The target is a DUF3301 domain-containing protein from Microbulbifer.

Target sequence: MYYSLGDLIWIFLLALPAWYFWAGMAAKDRVRKIVKDHCMKTGVQLLDDTVMLDRTRIKRDRHGQLRIQRRYEFEFTSTGERRYEGFAVLHGQRITQIQLSPFHLD

Starting antibody Fv, numbered sequentially along each chain: VH: QVQLVQSGAEVKKPGASVKVSCKASGYSFLFNYLNWMRQAPGQGLEWMGWILPSEGDTTYADKFQGRVTFTLDTSISTAYMELSRLRSDDTAVYYCARTGELKYEDIIDKWGQGTLVTVSS VL: DVVMTQSPLSLPVTLGQPASISCRSSQSLVDIDGTNQLHWYLQKPGQSPQLLIYLVSNRDWGVPDRFSGSGSGTDFTLKISRVEAEDVGVYYCMQDLQLPLTFGQGTKLEIK

Backbone model:
Amino acid sequence: MYYSLGDLIWIFLLALPAWYFWAGMAAKDRVRKIVKDHCMKTGVQLLDDTVMLDRTRIKRDRHGQLRIQRRYEFEFTSTGERRYEGFAVLHGQRITQIQLSPFHLD
Amino acid sequence: QVQLVQSGAEVKKPGASVKVSCKASGYSFLFNYLNWMRQAPGQGLEWMGWILPSEGDTTYADKFQGRVTFTLDTSISTAYMELSRLRSDDTAVYYCARTGELKYEDIIDKWGQGTLVTVSS
Amino acid sequence: DVVMTQSPLSLPVTLGQPASISCRSSQSLVDIDGTNQLHWYLQKPGQSPQLLIYLVSNRDWGVPDRFSGSGSGTDFTLKISRVEAEDVGVYYCMQDLQLPLTFGQGTKLEIK
Repeated sequence: MYYSLGDLIWIFLLALPAWYFWAGMAAKDRVRKIVKDHCMKTGVQLLDDTVMLDRTRIKRDRHGQLRIQRRYEFEFTSTGERRYEGFAVLHGQRITQIQLSPFHLD
Repeated sequence: QVQLVQSGAEVKKPGASVKVSCKASGYSFLFNYLNWMRQAPGQGLEWMGWILPSEGDTTYADKFQGRVTFTLDTSISTAYMELSRLRSDDTAVYYCARTGELKYEDIIDKWGQGTLVTVSS
Repeated sequence: DVVMTQSPLSLPVTLGQPASISCRSSQSLVDIDGTNQLHWYLQKPGQSPQLLIYLVSNRDWGVPDRFSGSGSGTDFTLKISRVEAEDVGVYYCMQDLQLPLTFGQGTKLEIK
């Protein structure tokens, strides 16, 4: 059985989207865990199923290297009666920003 | 409301060290870069470096490498900048500033009030 | 390092007249995604700097619409359509495309 150069190119082109999707799922899981911990320490509860990828970009990190930047939106609650919005930014493997909108604890 | 409150003015002799504090409130201190800048009297702004508090990860501008140290006390949401071996040309107002997010970009959007450090013999 | 050069360094302006400040970078400020990483700050007398315009043309919250920014690549301009007394201060451009972060020399706007 012979594999042409064209066959190898097609396999590579299919593998790149699969890798991108898998890496995105791993990043979402990491973000969810860290955001959940941060919310708990802040005295609020993350609504687990609300973590959604909002934006993906290729940006340079502090060393000039290209990294995938992912921005996730999520919702949280302080008393269970009202939902509040927040976001987290993942730059490569590092979370560089988490923001919670103003909320009430009572 | 995001607020950065710095320690008061200091007078130092050449060769000494100074430690400026910056207490943060109103945002997630651990997960936002904190920048340090300085401004000599009548001069422009100069970036000294930044720290990401969650990881303690620091970057210093080459001009200050070896003389400046950024440290943290995360229990009180406070950052410190220590500059050693002070010279008269280190006389300046020192600022902390946080990097926030505007329109999906990381942008310095809030500044502390500044701390005057005077180095004189 | 990216060198930021502002022009003019001193800008006396009559109240109600337009003002224009130029900022030139030694390298392109366009990131890989096409965004220009250029921001404008205002330092009013006796105050710390405050964000005015981000990403060339976006006004920060509370910034009057008489302020506008334009430009791309290496050449950028901040314009004030009608200067008011509260606009007095030193204007800085700043790039955050690459470290170290660098500021222009500043443009001192004064009422004449």

Nothing here was measured in a lab: every structure and every effect on binding is a model's prediction.

## A shorter acid

What happens when VH Glu55, in CDR-H2, changes to Asp? Predicted binding is stronger, and this variant becomes the running best. Asp keeps the salt bridge to target Arg94 without packing against it, while VH Asp57 and Thr59 lose their bonds to target Arg62. These contacts don't explain the gain.

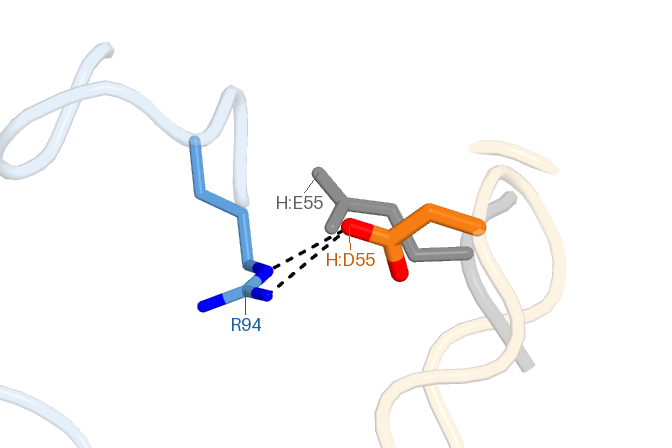
VH Glu55 to Asp beside target Arg94, with the old side chain gray, the new one orange and the target blue. Throughout, dashed lines are the polar contacts of just the one model drawn; a bond that most other predictions lack is treated as absent in the text.

## Trading aromatic positions

What about VH Trp50 to Gln in CDR-H2, with Glu101 to Phe in CDR-H3? The pair is predicted to improve binding and is carried forward. Gln50 still rests against target Arg62 and adds a hydrogen bond. Phe101 gives up a salt bridge to target Arg71 but extends its packing from Arg71 and Phe87 to Val89 and Gln97. A ring plausibly suits this partly hydrophobic strand surface, though either substitution could be responsible.

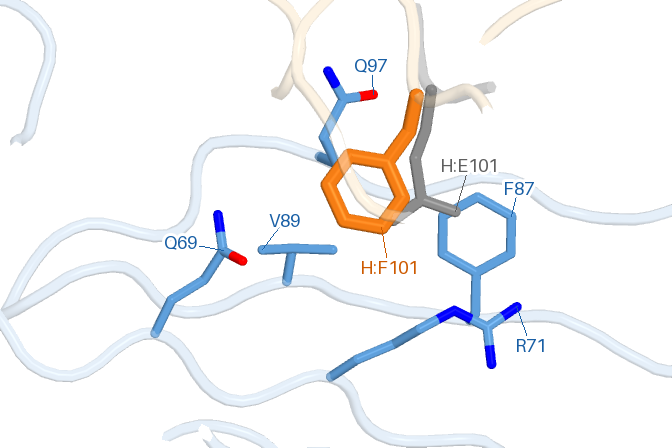
VH Glu101 to Phe near target Arg71, Phe87, Val89 and Gln97.

## Glycine and a bigger ring

How do VH Ser28 to Gly, VH Phe101 to Trp and VL Asp31 to Leu fare together? They rank far worse. Trp101 reaches target Gln69, but Gly28, in CDR-H1, loses serine's hydrogen bonds to target His38 and Ile98. In CDR-L1, both salt bridges to target Lys59 disappear. The lost polar contacts may outweigh the extra packing.

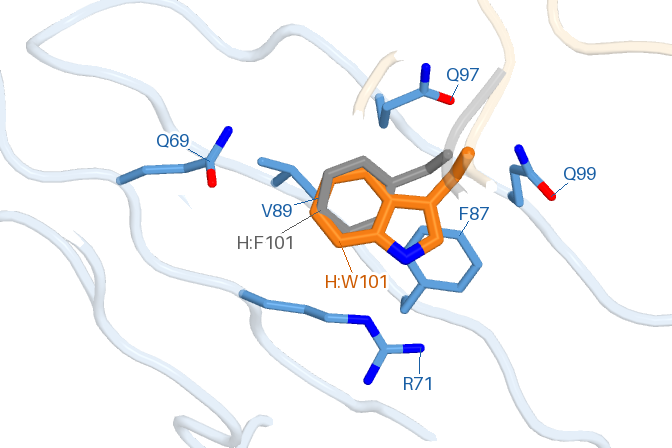
VH Phe101 to Trp near target Gln69, Arg71, Phe87 and Val89.

## Neutral residues in CDR-H2

Can VH Asp55 change to Gln and Asp57 to Ser? The predicted effect is strongly negative. Both salt bridges to target Arg94 become hydrogen bonds, and position 57 lets go of target His63. This suggests that the arginine prefers charged partners.

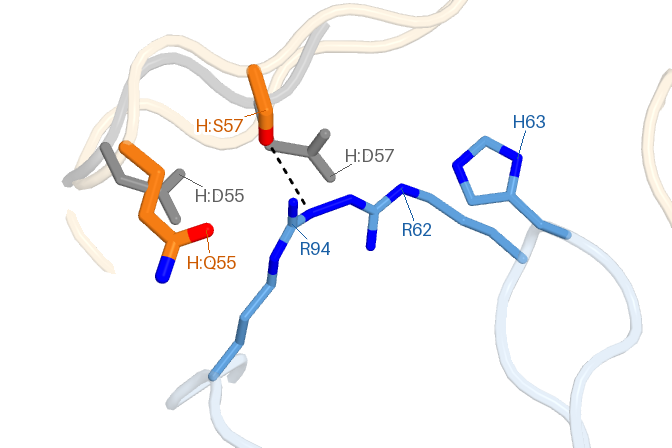
VH Asp55 to Gln and Asp57 to Ser near target Arg62, His63 and Arg94.

## Hydroxyls in two loops

What follows from VH Phe31 to Thr, Glu105 to Tyr and Asp106 to Ser? The variant is far less likely to bind, by the model, which cannot place it reliably. Previously, Phe31 in CDR-H1 lay against target Ile34, His38, Ile95 and Ile98. In CDR-H3, Glu105 paired with target Arg57 and Lys59, and Asp106 bonded to target Gln97. Disturbing any of these could matter.

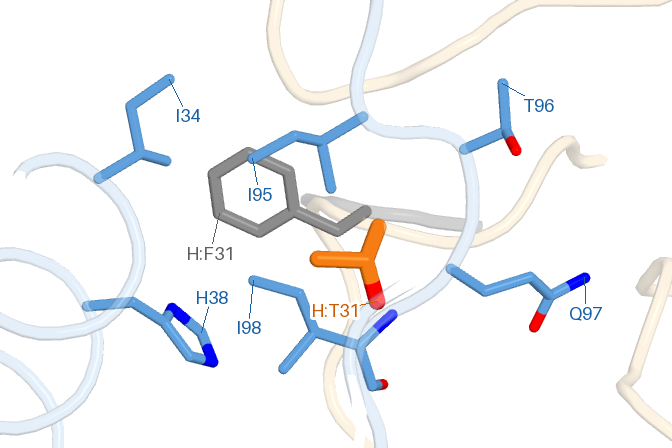
VH Phe31 to Thr, laid onto the earlier pose, near target Ile34, His38, Ile95 and Ile98.

## Across the VH loops

What if VH Phe31 to Thr comes with VH Asp55 to Trp and Asp106 to Thr? Predicted binding is again far weaker, with no dependable pose. Threonine is probably too small for phenylalanine's place, and tryptophan cannot form a salt bridge to target Arg94.

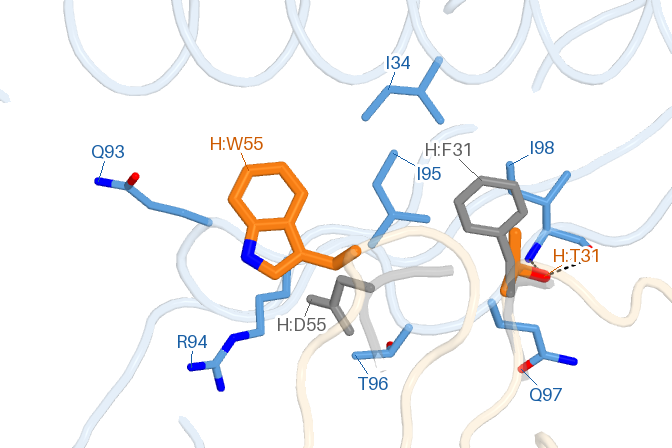
VH Phe31 to Thr and Asp55 to Trp near target Ile34, Arg94 and Ile98.

## A ring at position 50

Does VH Gln50 to Phe make a difference? It ranks about the same, so Gln stays. The ring lies against target Arg62 and His63, perhaps compensating for the lost hydrogen bond to Arg62.

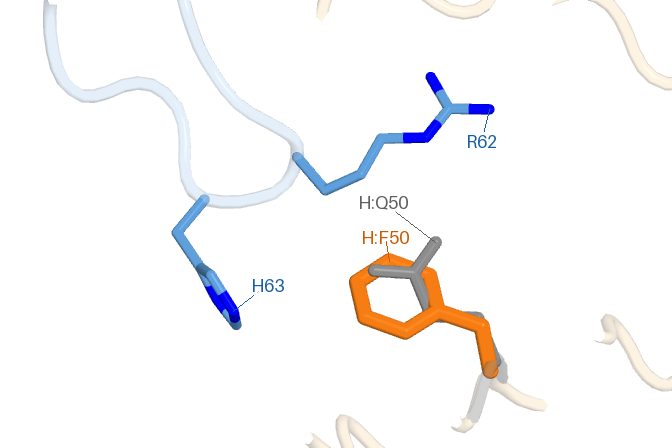
VH Gln50 to Phe beside target Arg62 and His63.

## Leucine in CDR-H1

What does VH Phe31 to Leu do alone? It is predicted to impair binding severely. Of four packing partners, leucine retains only target Ile95, and the backbone hydrogen bonds to target Gln97 and Ile98 give way to one with Arg94. VH Ser28 also loses its bond to target His38. The ring's size and shape seem to matter beyond simple hydrophobicity.

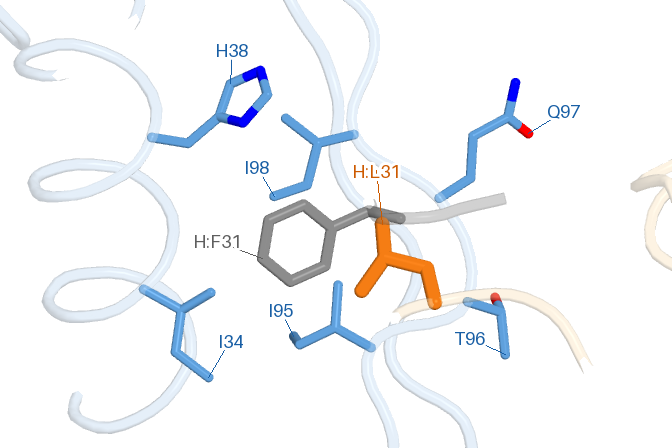
VH Phe31 to Leu near target Ile34, His38, Ile95 and Ile98.

## Two threonines

How about VH Thr59 to Ala in CDR-H2 and Thr99 to Leu in CDR-H3? Predicted binding hardly moves, and neither is kept. Position 59 only grazes target His63 either way. Leu99 swaps a hydrogen bond to target Arg62 for packing and preserves its backbone bond to target Gln97.

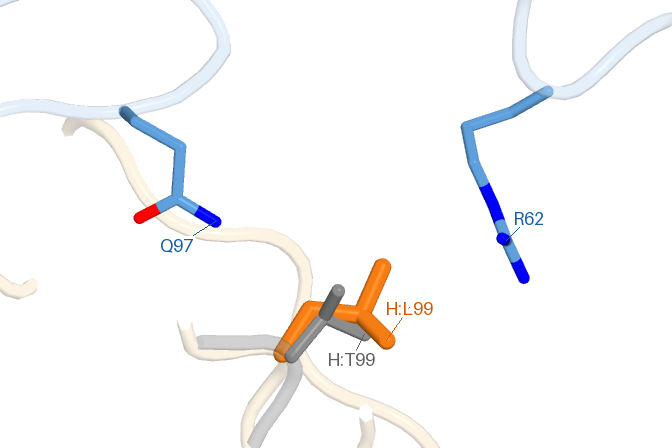
VH Thr99 to Leu near target Arg62 and Gln97.

## Two VL acids

What comes of VL Asp31 to Ile in CDR-L1 and Asp96 to Leu in CDR-L3? The predicted effect is roughly neutral, leaving the running best unchanged. VL positions 31 and 33 lose their salt bridges to target Lys59, while Asp96 had little contact to lose. A new bridge from VH Asp106 to target Arg62 may compensate.

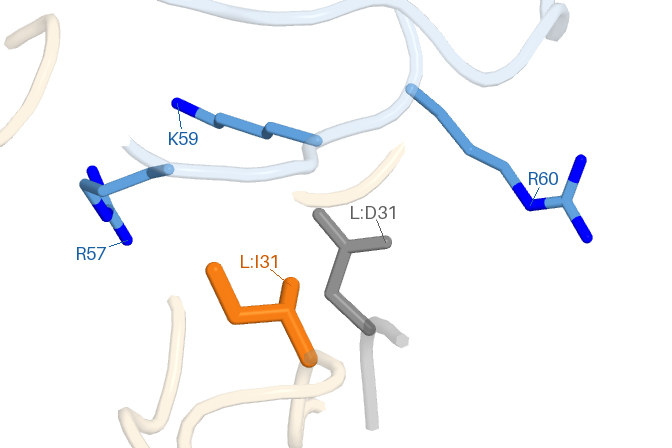
VL Asp31 to Ile near target Arg57, Lys59 and Arg60.

## Glycine in CDR-H2

Can VH Asp55 be trimmed to Gly? The variant ranks worse. Target Arg94 loses its salt bridges to both VH 55 and 57, and a new hydrogen bond from the VH Gly56 backbone apparently cannot replace them.

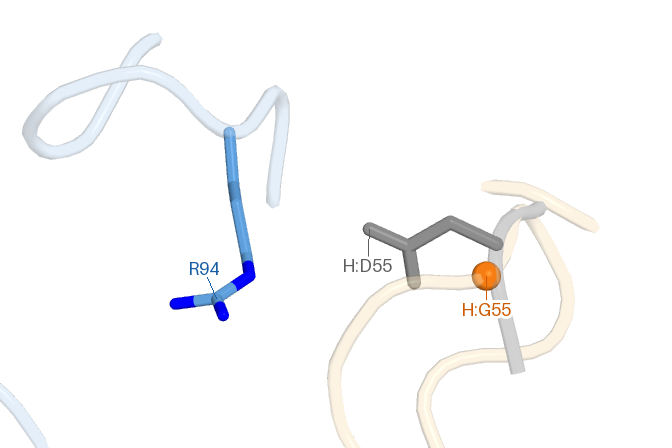
VH Asp55 to Gly beside target Arg94.

## Hydroxyls on both chains

What happens with VH Phe31 to Thr, VH Asp57 to Thr and VL Ile32 to Tyr? By the model, binding is much less likely, and the pose is uncertain. The variant removes the CDR-H1 ring, an acid facing target Arg94 and the isoleucine touching target Leu66, so the cause cannot be isolated.

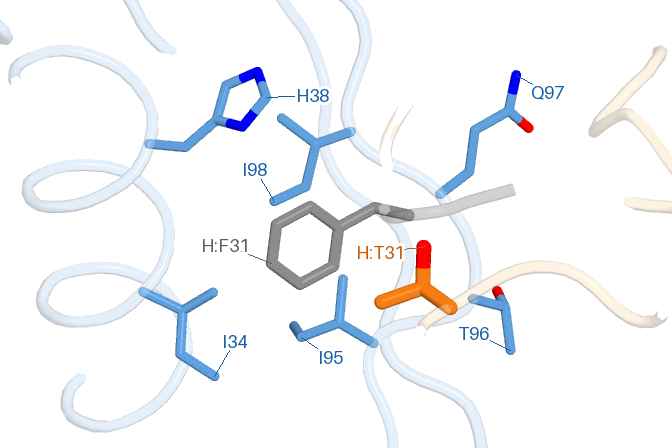
VH Phe31 to Thr near target Ile34, His38, Ile95 and Ile98.

## Rings at 32 and 52

How do VH Asn32 to His in CDR-H1 and Leu52 to Phe in CDR-H2 perform? Predicted binding is far weaker. His32 keeps a bond to target Gln97 and adds one to Ile98, while Phe52 extends its packing from target Arg94 to Thr96. However, backbone bonds from VH Phe31 to target Ile98 and VH Thr99 to target Gln97 vanish. The added bulk may shift the loops out of alignment.

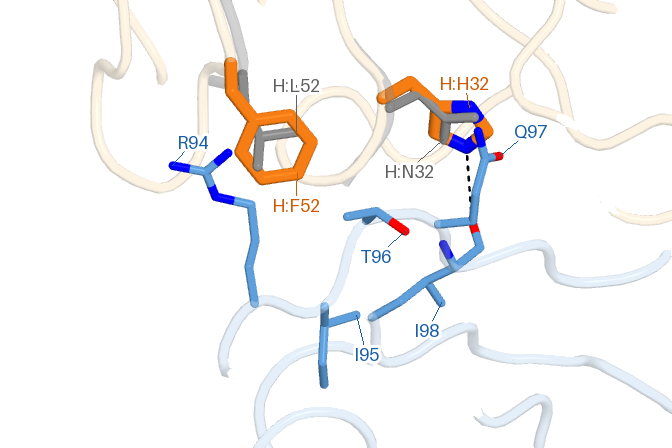
VH Asn32 to His and Leu52 to Phe along target Arg94 through Ile98.

## Three nonpolar substitutions

What if VH Gln50 to Phe and Thr59 to Ala join VL Thr35 to Ile in CDR-L1? The predicted effect is positive, making this the running best. Phe50 trades its hydrogen bond for packing across target Arg62 and His63, and Ala59 still skims His63. Ile35 loses a hydrogen bond to target Lys59, while VH Asp55 gains packing against target Arg94. Both VH substitutions appeared in neutral variants, but Ile35 is untested alone, and the contacts offer no clear explanation.

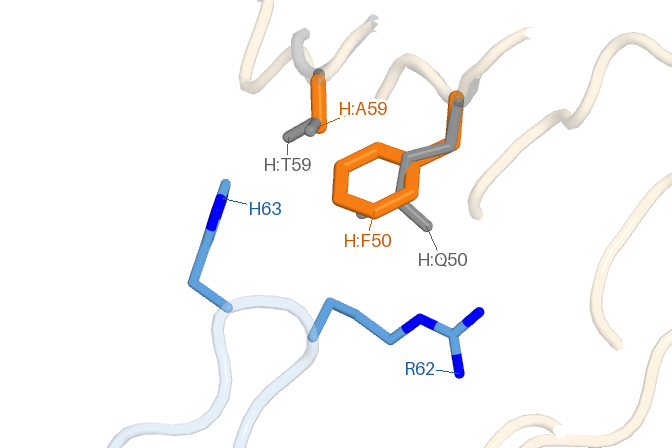
VH Gln50 to Phe and Thr59 to Ala beside target Arg62 and His63.

## A tyrosine's hydroxyl

Does VH Tyr104 to Phe, in CDR-H3, matter? Predicted binding is essentially unchanged, and Tyr stays. Both residues sit against target Arg55 and Arg71 and bond to Arg57 through their backbone, so the hydroxyl looks dispensable.

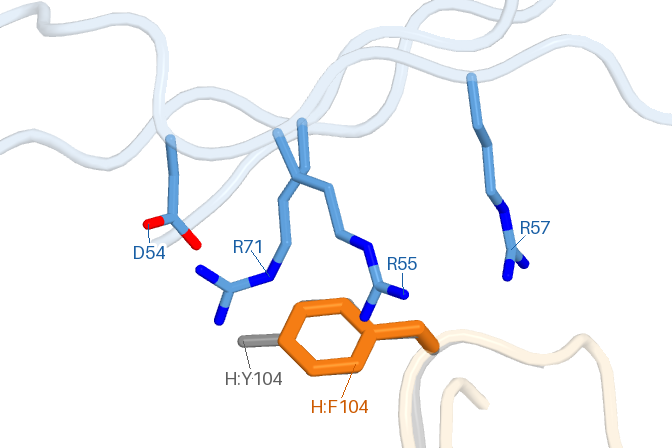
VH Tyr104 to Phe near target Arg55, Arg57 and Arg71.

## Arginine and leucine

What about VH Ser28 to Arg with Phe101 to Leu? The variant ranks far worse, and no reliable complex emerges. Arginine may crowd serine's spot by target His38 and Ile98, and leucine may cover target Phe87 and Val89 less well than a ring.

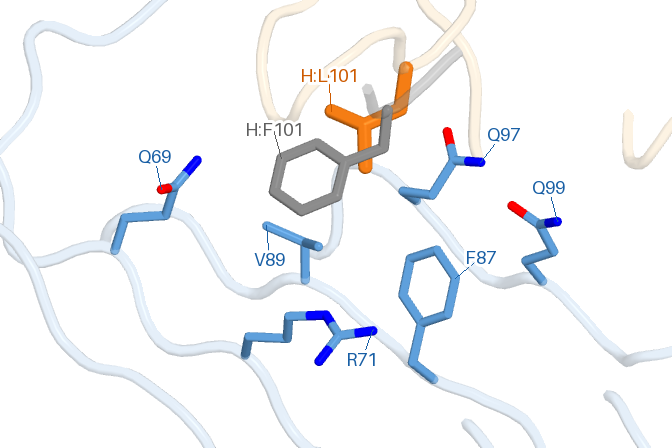
VH Phe101 to Leu near target Phe87, Val89 and Gln97.

## Small polar side chains

Can VH Ser28 change to Asn alongside VL Asp31 to Thr and Asp33 to Ser? Together they are predicted to impair binding greatly. Asn28 still bonds to target His38, but both it and VH Phe31 lack the earlier bonds to the target Ile98 backbone. The VL salt bridges to target Arg57 and Lys59 also go, so either chain could contribute.

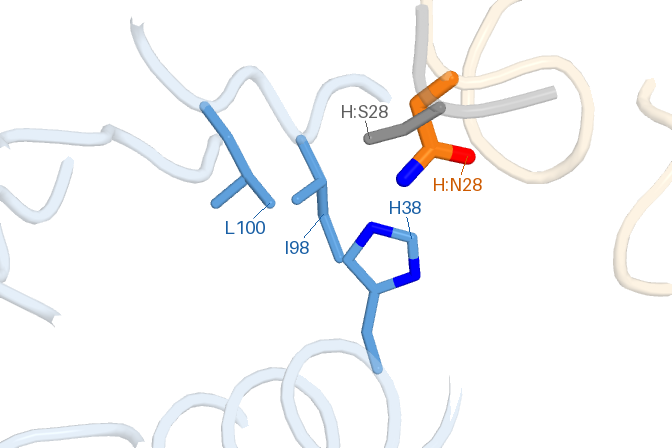
VH Ser28 to Asn near target His38, Ile98 and Leu100.

## Positions 33 and 57

How does VH Tyr33 to Ser, in CDR-H1, fare with VH Asp57 to Leu? Predicted binding is far weaker, and the model finds no convincing placement. Serine probably cannot reach tyrosine's partners, target Arg62 and Thr96, and leucine cannot reproduce aspartate's bonds to target His63 and Arg94.

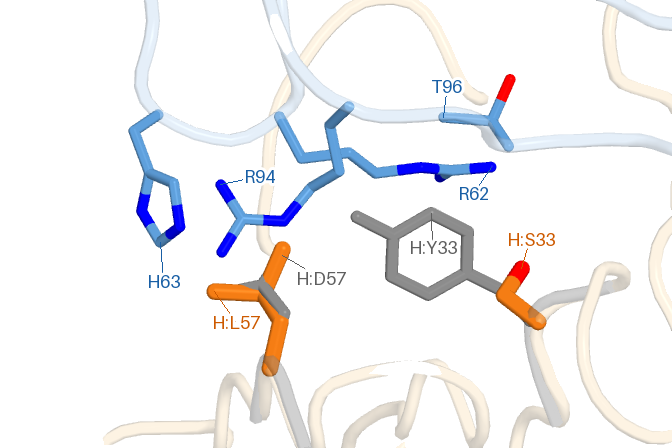
VH Tyr33 to Ser and Asp57 to Leu near target Arg62, His63, Arg94 and Thr96.

## What the target wants

The best design overall carries VH Trp50 to Phe, Glu55 to Asp, Thr59 to Ala and Glu101 to Phe, plus VL Thr35 to Ile. It ranks far better than the start, with a confidently predicted interface.

Final sequence: VH: QVQLVQSGAEVKKPGASVKVSCKASGYSFLFNYLNWMRQAPGQGLEWMGFILPSDGDTAYADKFQGRVTFTLDTSISTAYMELSRLRSDDTAVYYCARTGFLKYEDIIDKWGQGTLVTVSS VL: DVVMTQSPLSLPVTLGQPASISCRSSQSLVDIDGINQLHWYLQKPGQSPQLLIYLVSNRDWGVPDRFSGSGSGTDFTLKISRVEAEDVGVYYCMQDLQLPLTFGQGTKLEIK

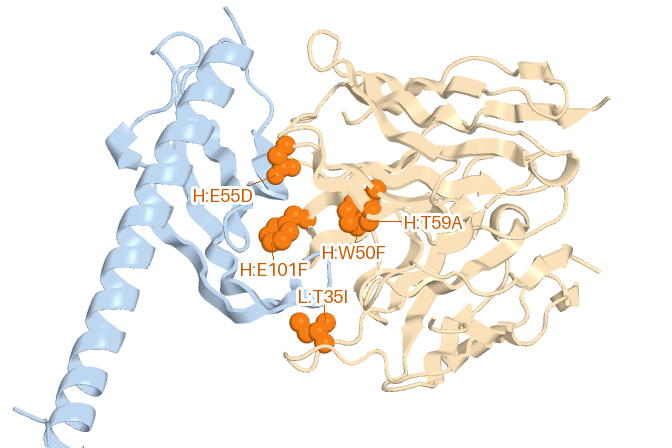
The whole final complex, with the target pale blue, the binder pale orange and side chains that differ from the start as orange spheres.

The predictions favor Phe at VH 31, between the target's helix (Ile34, His38) and strand (Ile95, Ile98), where even leucine falls far short. Its backbone bond to target Ile98 is missing in every far worse variant with a usable pose. They also favor Asp at VH 55 and 57 around target Arg94, a small Ser at VH 28, and Phe at VH 101 over target Phe87 and Val89, although positions 28, 57 and 101 changed only in combinations.

There appears to be more freedom at VH 50, which accepts Gln or Phe, at VH 104, which accepts Tyr or Phe, and at VL 31. VH Glu105 and VL Asp33 remain paired with target Arg57 and Lys59, though neither was tested alone. Above all, the predictions argue against shrinking VH Phe31, neutralizing the acids at target Arg94, or crowding the loops that hydrogen-bond to target Gln97 and Ile98.